Client: A lone tryptophan sits among leucines and charged residues on a helical face of my target, an Arabidopsis TFIIS N-terminal domain-containing protein. What does that face want from a minibinder?

The target is: MQKQEFLELFKAAQRAAKYASDENSPEVSRCIQFVKRLKEAPASLDCDVVVNTNSIGNGIRFLRDHKNPLIRSEAELLSDLWLKYLYATGRKQKSTDSV

The starting binder, 78 residues long, is: SEEEELEELERFLIRKLRYLIRIFARIIRAMRRAARRGGGSRAARRLLRAAYNKYKSKISLFIFLIEEVRRKEEEAEQ

Folding the sequences together gives this model.
């Protein structure tokens, strides 16, 4: 998965969540499928895109705080994966921090 | 243990956030200086704005991640 594809999927997930008018809306299923595809991205891509791309923080907050509990749950799984990757990256650095 | 790993992760994220805030403050000061001097070159203004947006986004994300880690720490204290 390339960075541009990741960003397009992330925008698509947000768009589907925005138009999910009720709990059983097909936009809910679409959002969840897009987020599941984002979780398949390699760790190096996730770290680069997540840290260096505009609006990722706002986008993940929107999904994590969504009114639909399935969207909230899937967004939590995605952010858990990001935390896992960031933690692994941080443990490989000695006493020196770099961003 | 999982609880110790979460605490290490929180400390790591806070260190990164503090660093990002220092960089962001320098970018804001550079933008203020450029504004007082008539804006500088078009290329310089684009680079400053790109840096501003990049670090604003990073700060927002790390704040979110720290909040998530704190929720998990609360769950692990059972």

Consultant: Every structure and outcome here is computed, so the rankings reflect predictions, not laboratory measurements. Each edit is made in the binder and judged against the parent sequence, meaning the best design so far.

Client: Take Ser60Val, in the binder's second helix. The serine's backbone hydrogen-bonds to target Arg61.

Consultant: That design ranks higher and becomes the parent sequence. The hydrogen bond no longer appears, and the valine rests against target Gly57. Glycine leaves a helix surface uncovered, which a small nonpolar side chain probably fills better than serine does.

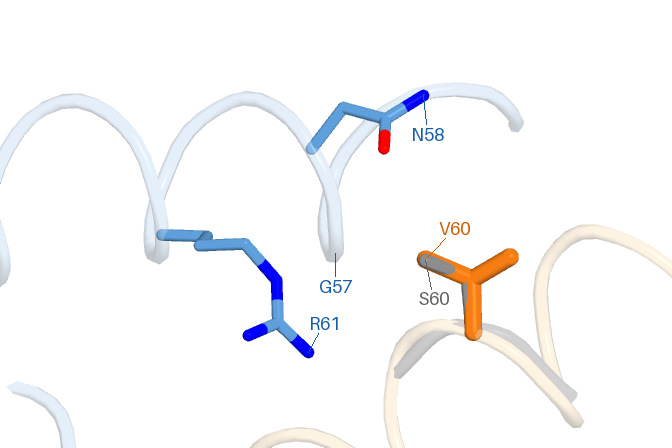
Ser60Val is shown with the old side chain in gray, the new one in orange, and target Gly57, Asn58 and Arg61 in blue. Dashes in these pictures mark polar contacts in a single prediction; the text counts only contacts that most of the models share.

Client: What about Glu68Gln? The glutamate forms a salt bridge with target Arg64 but also lies near the like-charged target Glu76.

Consultant: It ranks lower. Glutamine only grazes target Arg64, Glu76 and Ser79. Losing the salt bridge seems to cost more than relieving the repulsion gains.

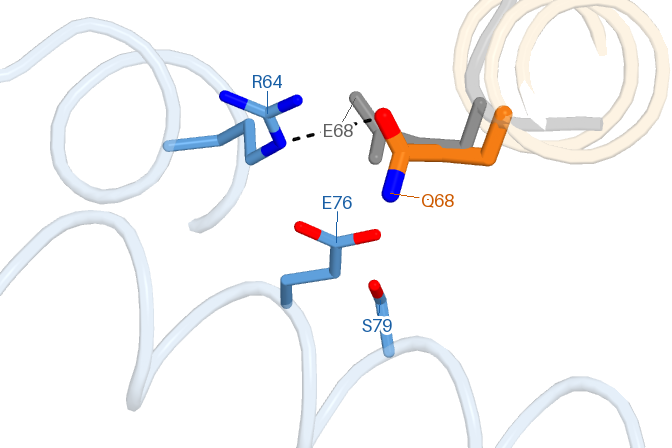
Glu68Gln is shown with target Arg64, Glu76 and Ser79.

Client: And Lys72Ile? The lysine makes salt bridges to target Glu76 and Asp80.

Consultant: This one ranks far lower, and the binder cannot be placed reliably on the target. A short, uncharged side chain presumably leaves both acids without their partner.

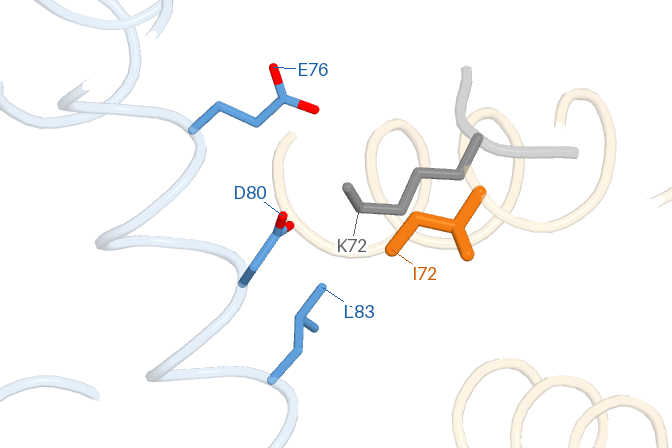
Lys72Ile appears beside target Glu76, Asp80 and Leu83.

Client: How does Lys72Tyr fare against those same two acids?

Consultant: Far lower too, with no dependable arrangement of the complex. Tyrosine offers length and a hydroxyl, so the missing ingredient is probably positive charge. The lysine stays.

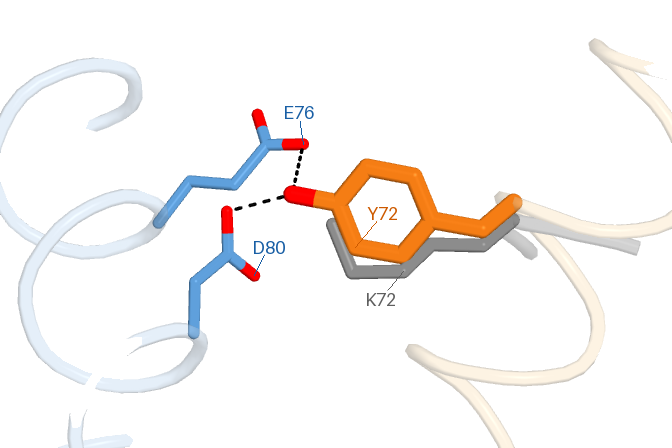
Lys72Tyr appears beside target Glu76 and Asp80.

Client: What happens with Leu65Phe? The leucine lies against target Leu83.

Consultant: The design ranks higher, and the edit is carried forward. Phenylalanine keeps that contact and reaches target Val50, Leu86 and the tryptophan, Trp82. Its broad ring likely fills this hydrophobic patch more completely. Elsewhere, binder Leu13 meets target Leu83, and binder Ser57 hydrogen-bonds to the backbone of target Asn54.

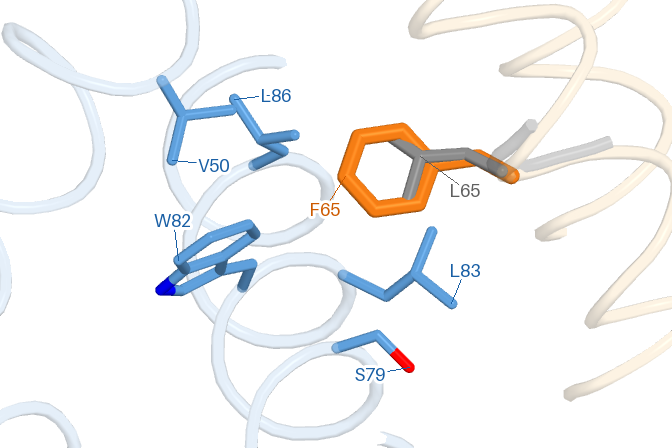
Leu65Phe is drawn with target Val50, Ser79, Trp82, Leu83 and Leu86.

Client: Next door, what about Phe64His? That ring sits among target Ile60, Arg61, Arg64 and Ser79.

Consultant: It ranks lower. Histidine keeps those neighbours and hydrogen-bonds to the serine, while binder Leu20 reaches target Val99 and binder Glu68 comes near the like-charged target Asp80. A smaller, more polar ring may be a poorer match for isoleucine and the carbon stems of the arginines, despite the added bond.

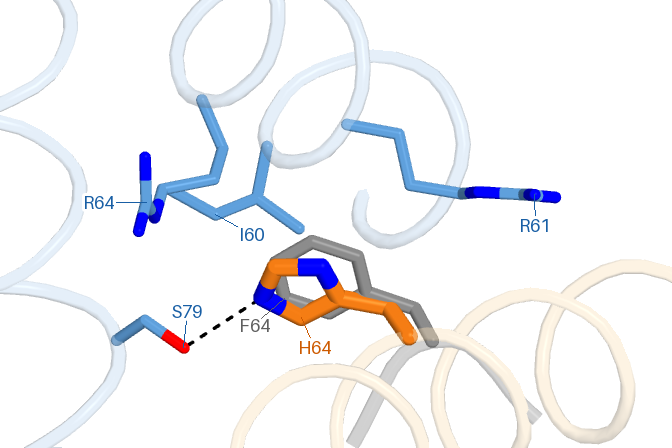
Phe64His is drawn with target Ile60, Arg61, Arg64 and Ser79.

Client: And Phe65Val, replacing the ring that touches target Val50, Trp82, Leu83 and Leu86?

Consultant: That ranks far lower, and the binder's position becomes uncertain. Valine is probably too short to span the patch, and its branching next to the backbone is less favourable in a helix.

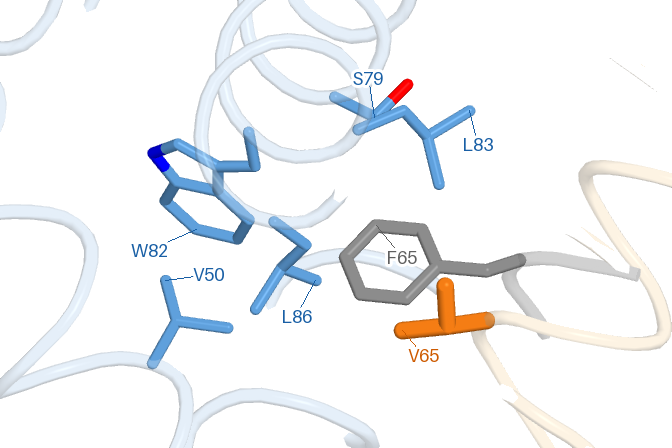
Phe65Val is shown with target Val50, Ser79, Trp82, Leu83 and Leu86.

Client: In the binder's first helix, Leu9 contacts target Leu83 and Tyr87. What does Leu9Tyr do?

Consultant: It ranks higher and joins the parent sequence. Tyrosine touches the same two residues, but farther along the helix, binder Lys16, Tyr19 and Leu20 all gain contact with target Val99. The larger side chain may settle the helix in a position that better engages the target's tail.

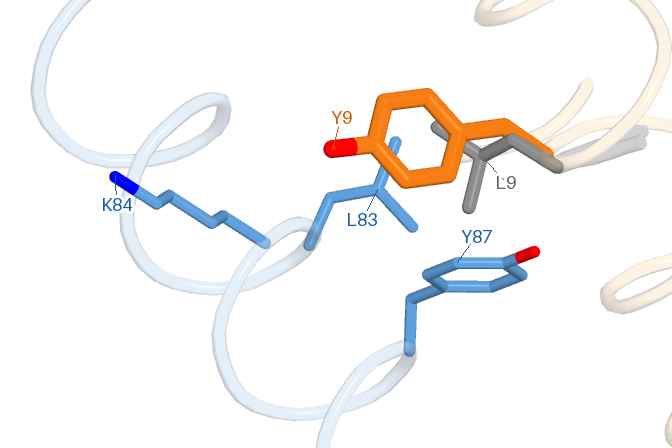
Leu9Tyr appears with target Leu83, Lys84 and Tyr87.

Client: Back in the second helix, how about Leu61Val? The leucine covers target Val50 and Gly57.

Consultant: The design ranks lower. Valine hardly reaches either, and binder Lys58 loses a hydrogen bond to the backbone of target Val51. Hydrophobic character alone seems insufficient here without leucine's reach.

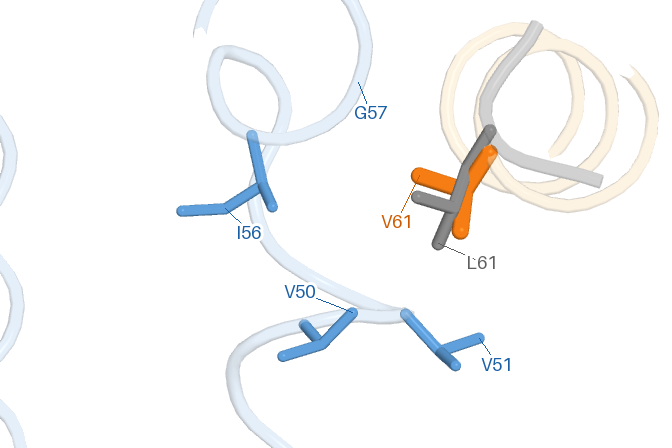
Leu61Val appears with target Val50, Val51, Ile56 and Gly57.

Client: What of Ser57Gly? The serine leans on target Asn54, in a loop, and hydrogen-bonds to its backbone.

Consultant: The ranking is about the same, so the parent sequence stands. Glycine loses the bond and only brushes the asparagine, suggesting that this polar contact contributes little.

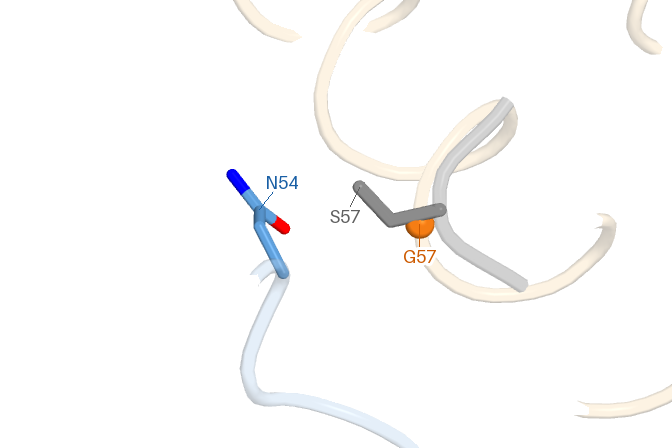
Ser57Gly is drawn beside target Asn54.

Client: And Asn53Asp, a turn earlier? The binder's asparagine only skims target Asn54.

Consultant: It ranks roughly level and is not kept. Aspartate makes equally scant contact, so its charge probably has little to act on.

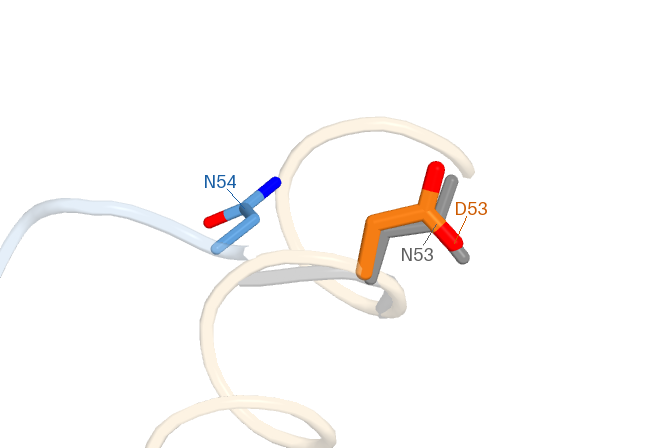
Asn53Asp is shown beside target Asn54.

Client: How does Tyr19Ser do? This first-helix tyrosine lies along target Thr96, Asp97 and Val99, and hydrogen-bonds to the aspartate's backbone.

Consultant: There is essentially no change in rank, and tyrosine stays. Serine has no lasting contact with the target, and binder Phe62 also loses touch with target Val99. The tail may be flexible enough that some contacts with it are worth less than they look.

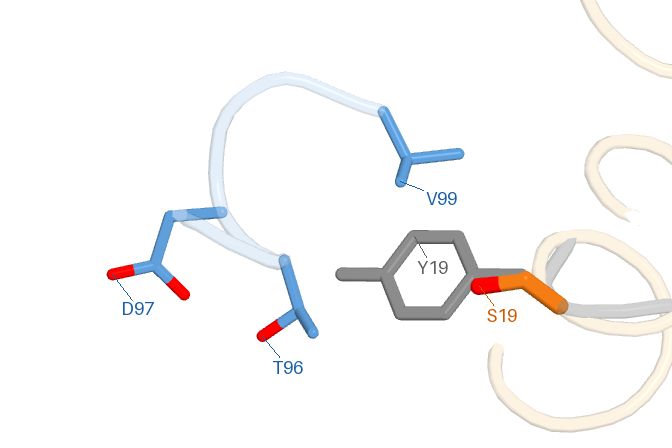
Tyr19Ser is shown with target Thr96, Asp97 and Val99.

Client: What about Tyr9Phe? It removes the hydroxyl from the ring lying against target Leu83 and Tyr87.

Consultant: That design ranks far lower. Phenylalanine keeps both neighbours, and binder Val69 gains contact with target Leu83. However, binder Leu13, Leu20 and Phe65 part from target Leu83, Val99 and Ser79, respectively. The hydroxyl may help position the helices, but it has no evident bonding partner on the target, so the contacts do not fully explain so large a drop.

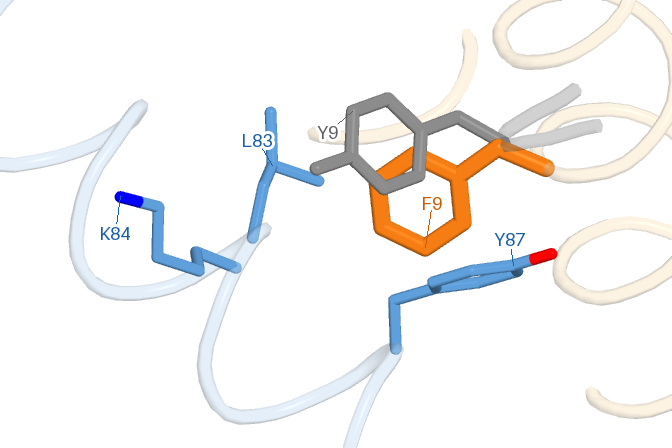
Tyr9Phe is drawn with target Leu83, Lys84 and Tyr87.

Client: And Asn53Thr, where the binder's asparagine just grazes target Asn54?

Consultant: It ranks about even with the parent sequence, which is retained. Threonine is just as marginal a contact. Together with the aspartate result, that suggests a tolerant position at the rim.

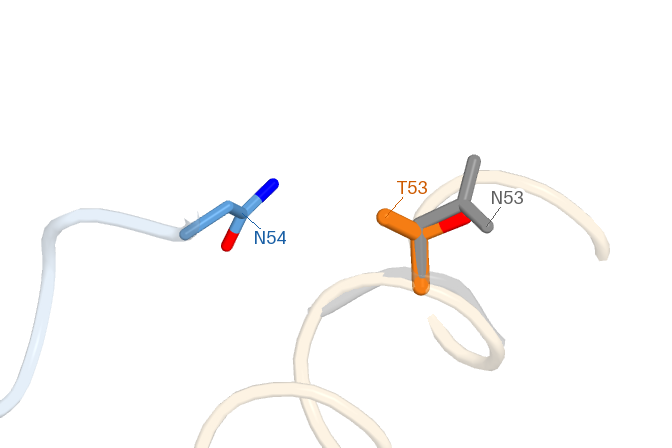
Asn53Thr appears next to target Asn54.

Client: How about Lys54Met? That lysine also makes only glancing contact with target Asn54.

Consultant: The rank hardly moves, and the edit is left behind. Methionine stays at the fringe, while binder Lys16 loses contact with target Val99. Neither that contact nor the charge at binder position 54 seems to matter much.

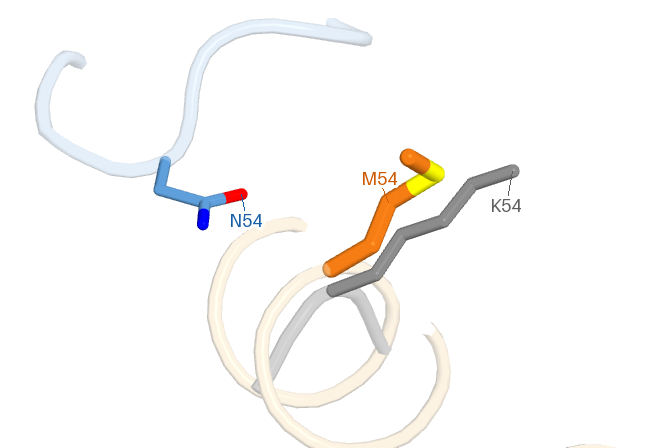
Lys54Met is drawn next to target Asn54.

Client: What does Phe65Ile give? In the current parent sequence, the ring touches target Ser79, Trp82, Leu83 and Leu86.

Consultant: It ranks far lower, with no trustworthy placement of the binder. Isoleucine is the same size as the original leucine, which does support a defined complex in earlier designs. That points to shape: like valine, isoleucine branches next to the backbone, which likely suits neither the helix nor the patch.

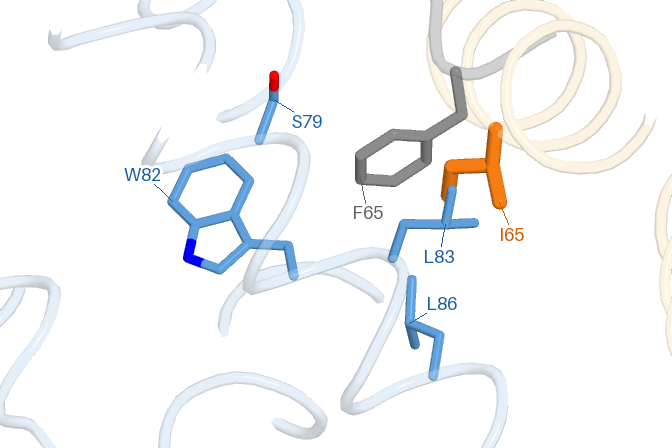
Phe65Ile is shown with target Ser79, Trp82, Leu83 and Leu86.

Client: And Lys72Tyr on this parent sequence? The lysine still pairs with target Glu76 and Asp80.

Consultant: Once again the design ranks far lower, and how the chains meet is unresolved. Improved packing elsewhere apparently cannot substitute for those salt bridges.

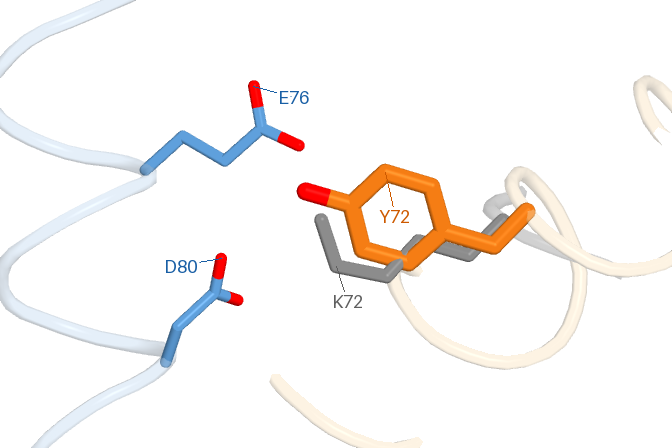
Lys72Tyr is laid onto the earlier design's pose, beside target Glu76 and Asp80.

Client: What about Phe62Val? That second-helix ring rests on target Val99.

Consultant: It ranks lower. Valine scarcely reaches that residue, binder Tyr19 loses contact with it too, and binder Lys58 loses its hydrogen bond to target Asn52. The ring's bulk may support a small hydrophobic cluster around the end of the target's tail.

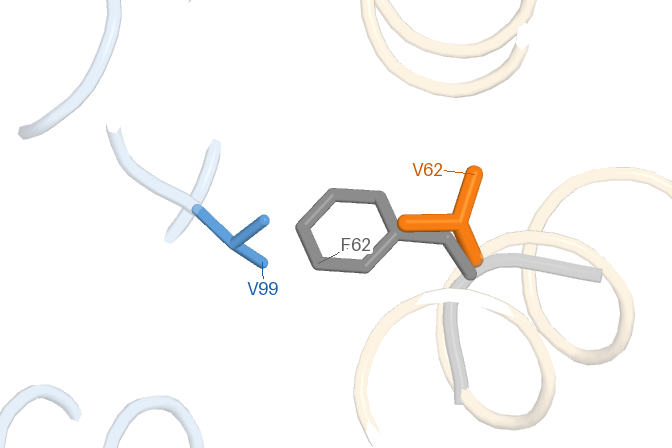
Phe62Val appears with target Val99.

Client: And Leu20Ile? The leucine touches target Val99 from the first helix.

Consultant: This design also ranks lower. Isoleucine holds no consistent contact with the target, and binder Lys58 again loses its bond to target Asn52, although binder Tyr9 picks up target Lys84. With size unchanged, the shifted branch probably disturbs local packing.

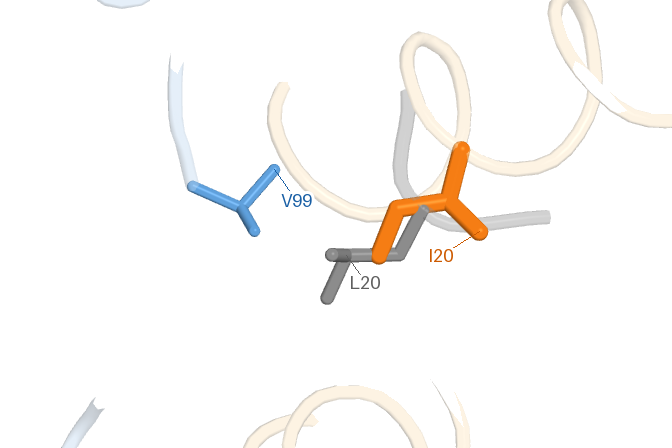
Leu20Ile is shown with target Val99.

Client: Which design comes out best overall?

Consultant: The one carrying Leu9Tyr/Ser60Val/Leu65Phe. It ranks far higher than the start, and its interface is predicted with confidence, though whether it really binds is unknown.

Its sequence is: SEEEELEEYERFLIRKLRYLIRIFARIIRAMRRAARRGGGSRAARRLLRAAYNKYKSKIVLFIFFIEEVRRKEEEAEQ

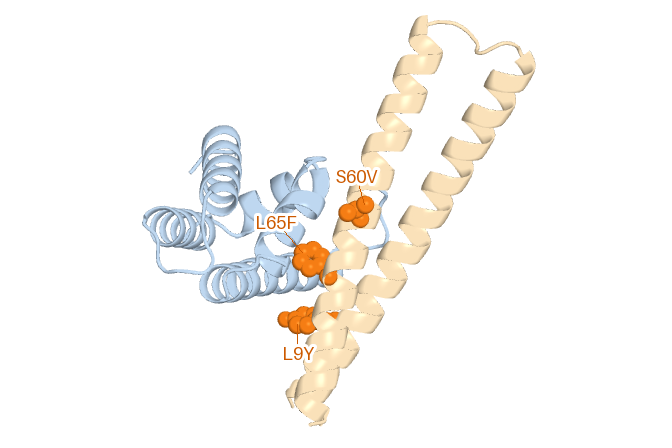
The whole final complex shows the target in pale blue and the binder in pale orange, with the Leu9Tyr/Ser60Val/Leu65Phe side chains as orange spheres.

Client: So what does this target want from a binder?

Consultant: The predictions favor a well-filled hydrophobic centre on the binder's second helix. That means phenylalanine at binder position 65 against target Trp82, Leu83 and Leu86, and another at 64 against target Ile60 and the nearby arginines. Binder Leu61 and Val60 supply nonpolar cover for target Gly57.

Beside that centre, they favor complementary charges, with binder Lys72 facing target Glu76 and Asp80, and binder Glu68 facing target Arg64. On the first helix, position 9 does best as tyrosine, hydroxyl included, against target Leu83 and Tyr87. Binder Leu20 and Phe62 are worth keeping near target Val99, whereas binder positions 19, 53, 54 and 57 tolerate the substitutions tried.

They argue against removing the charge at binder position 68 or 72, putting histidine at 64, or using phenylalanine at 9. They also disfavor side chains that branch next to the backbone at 20, 61, 62 and especially 65, even though valine suits position 60.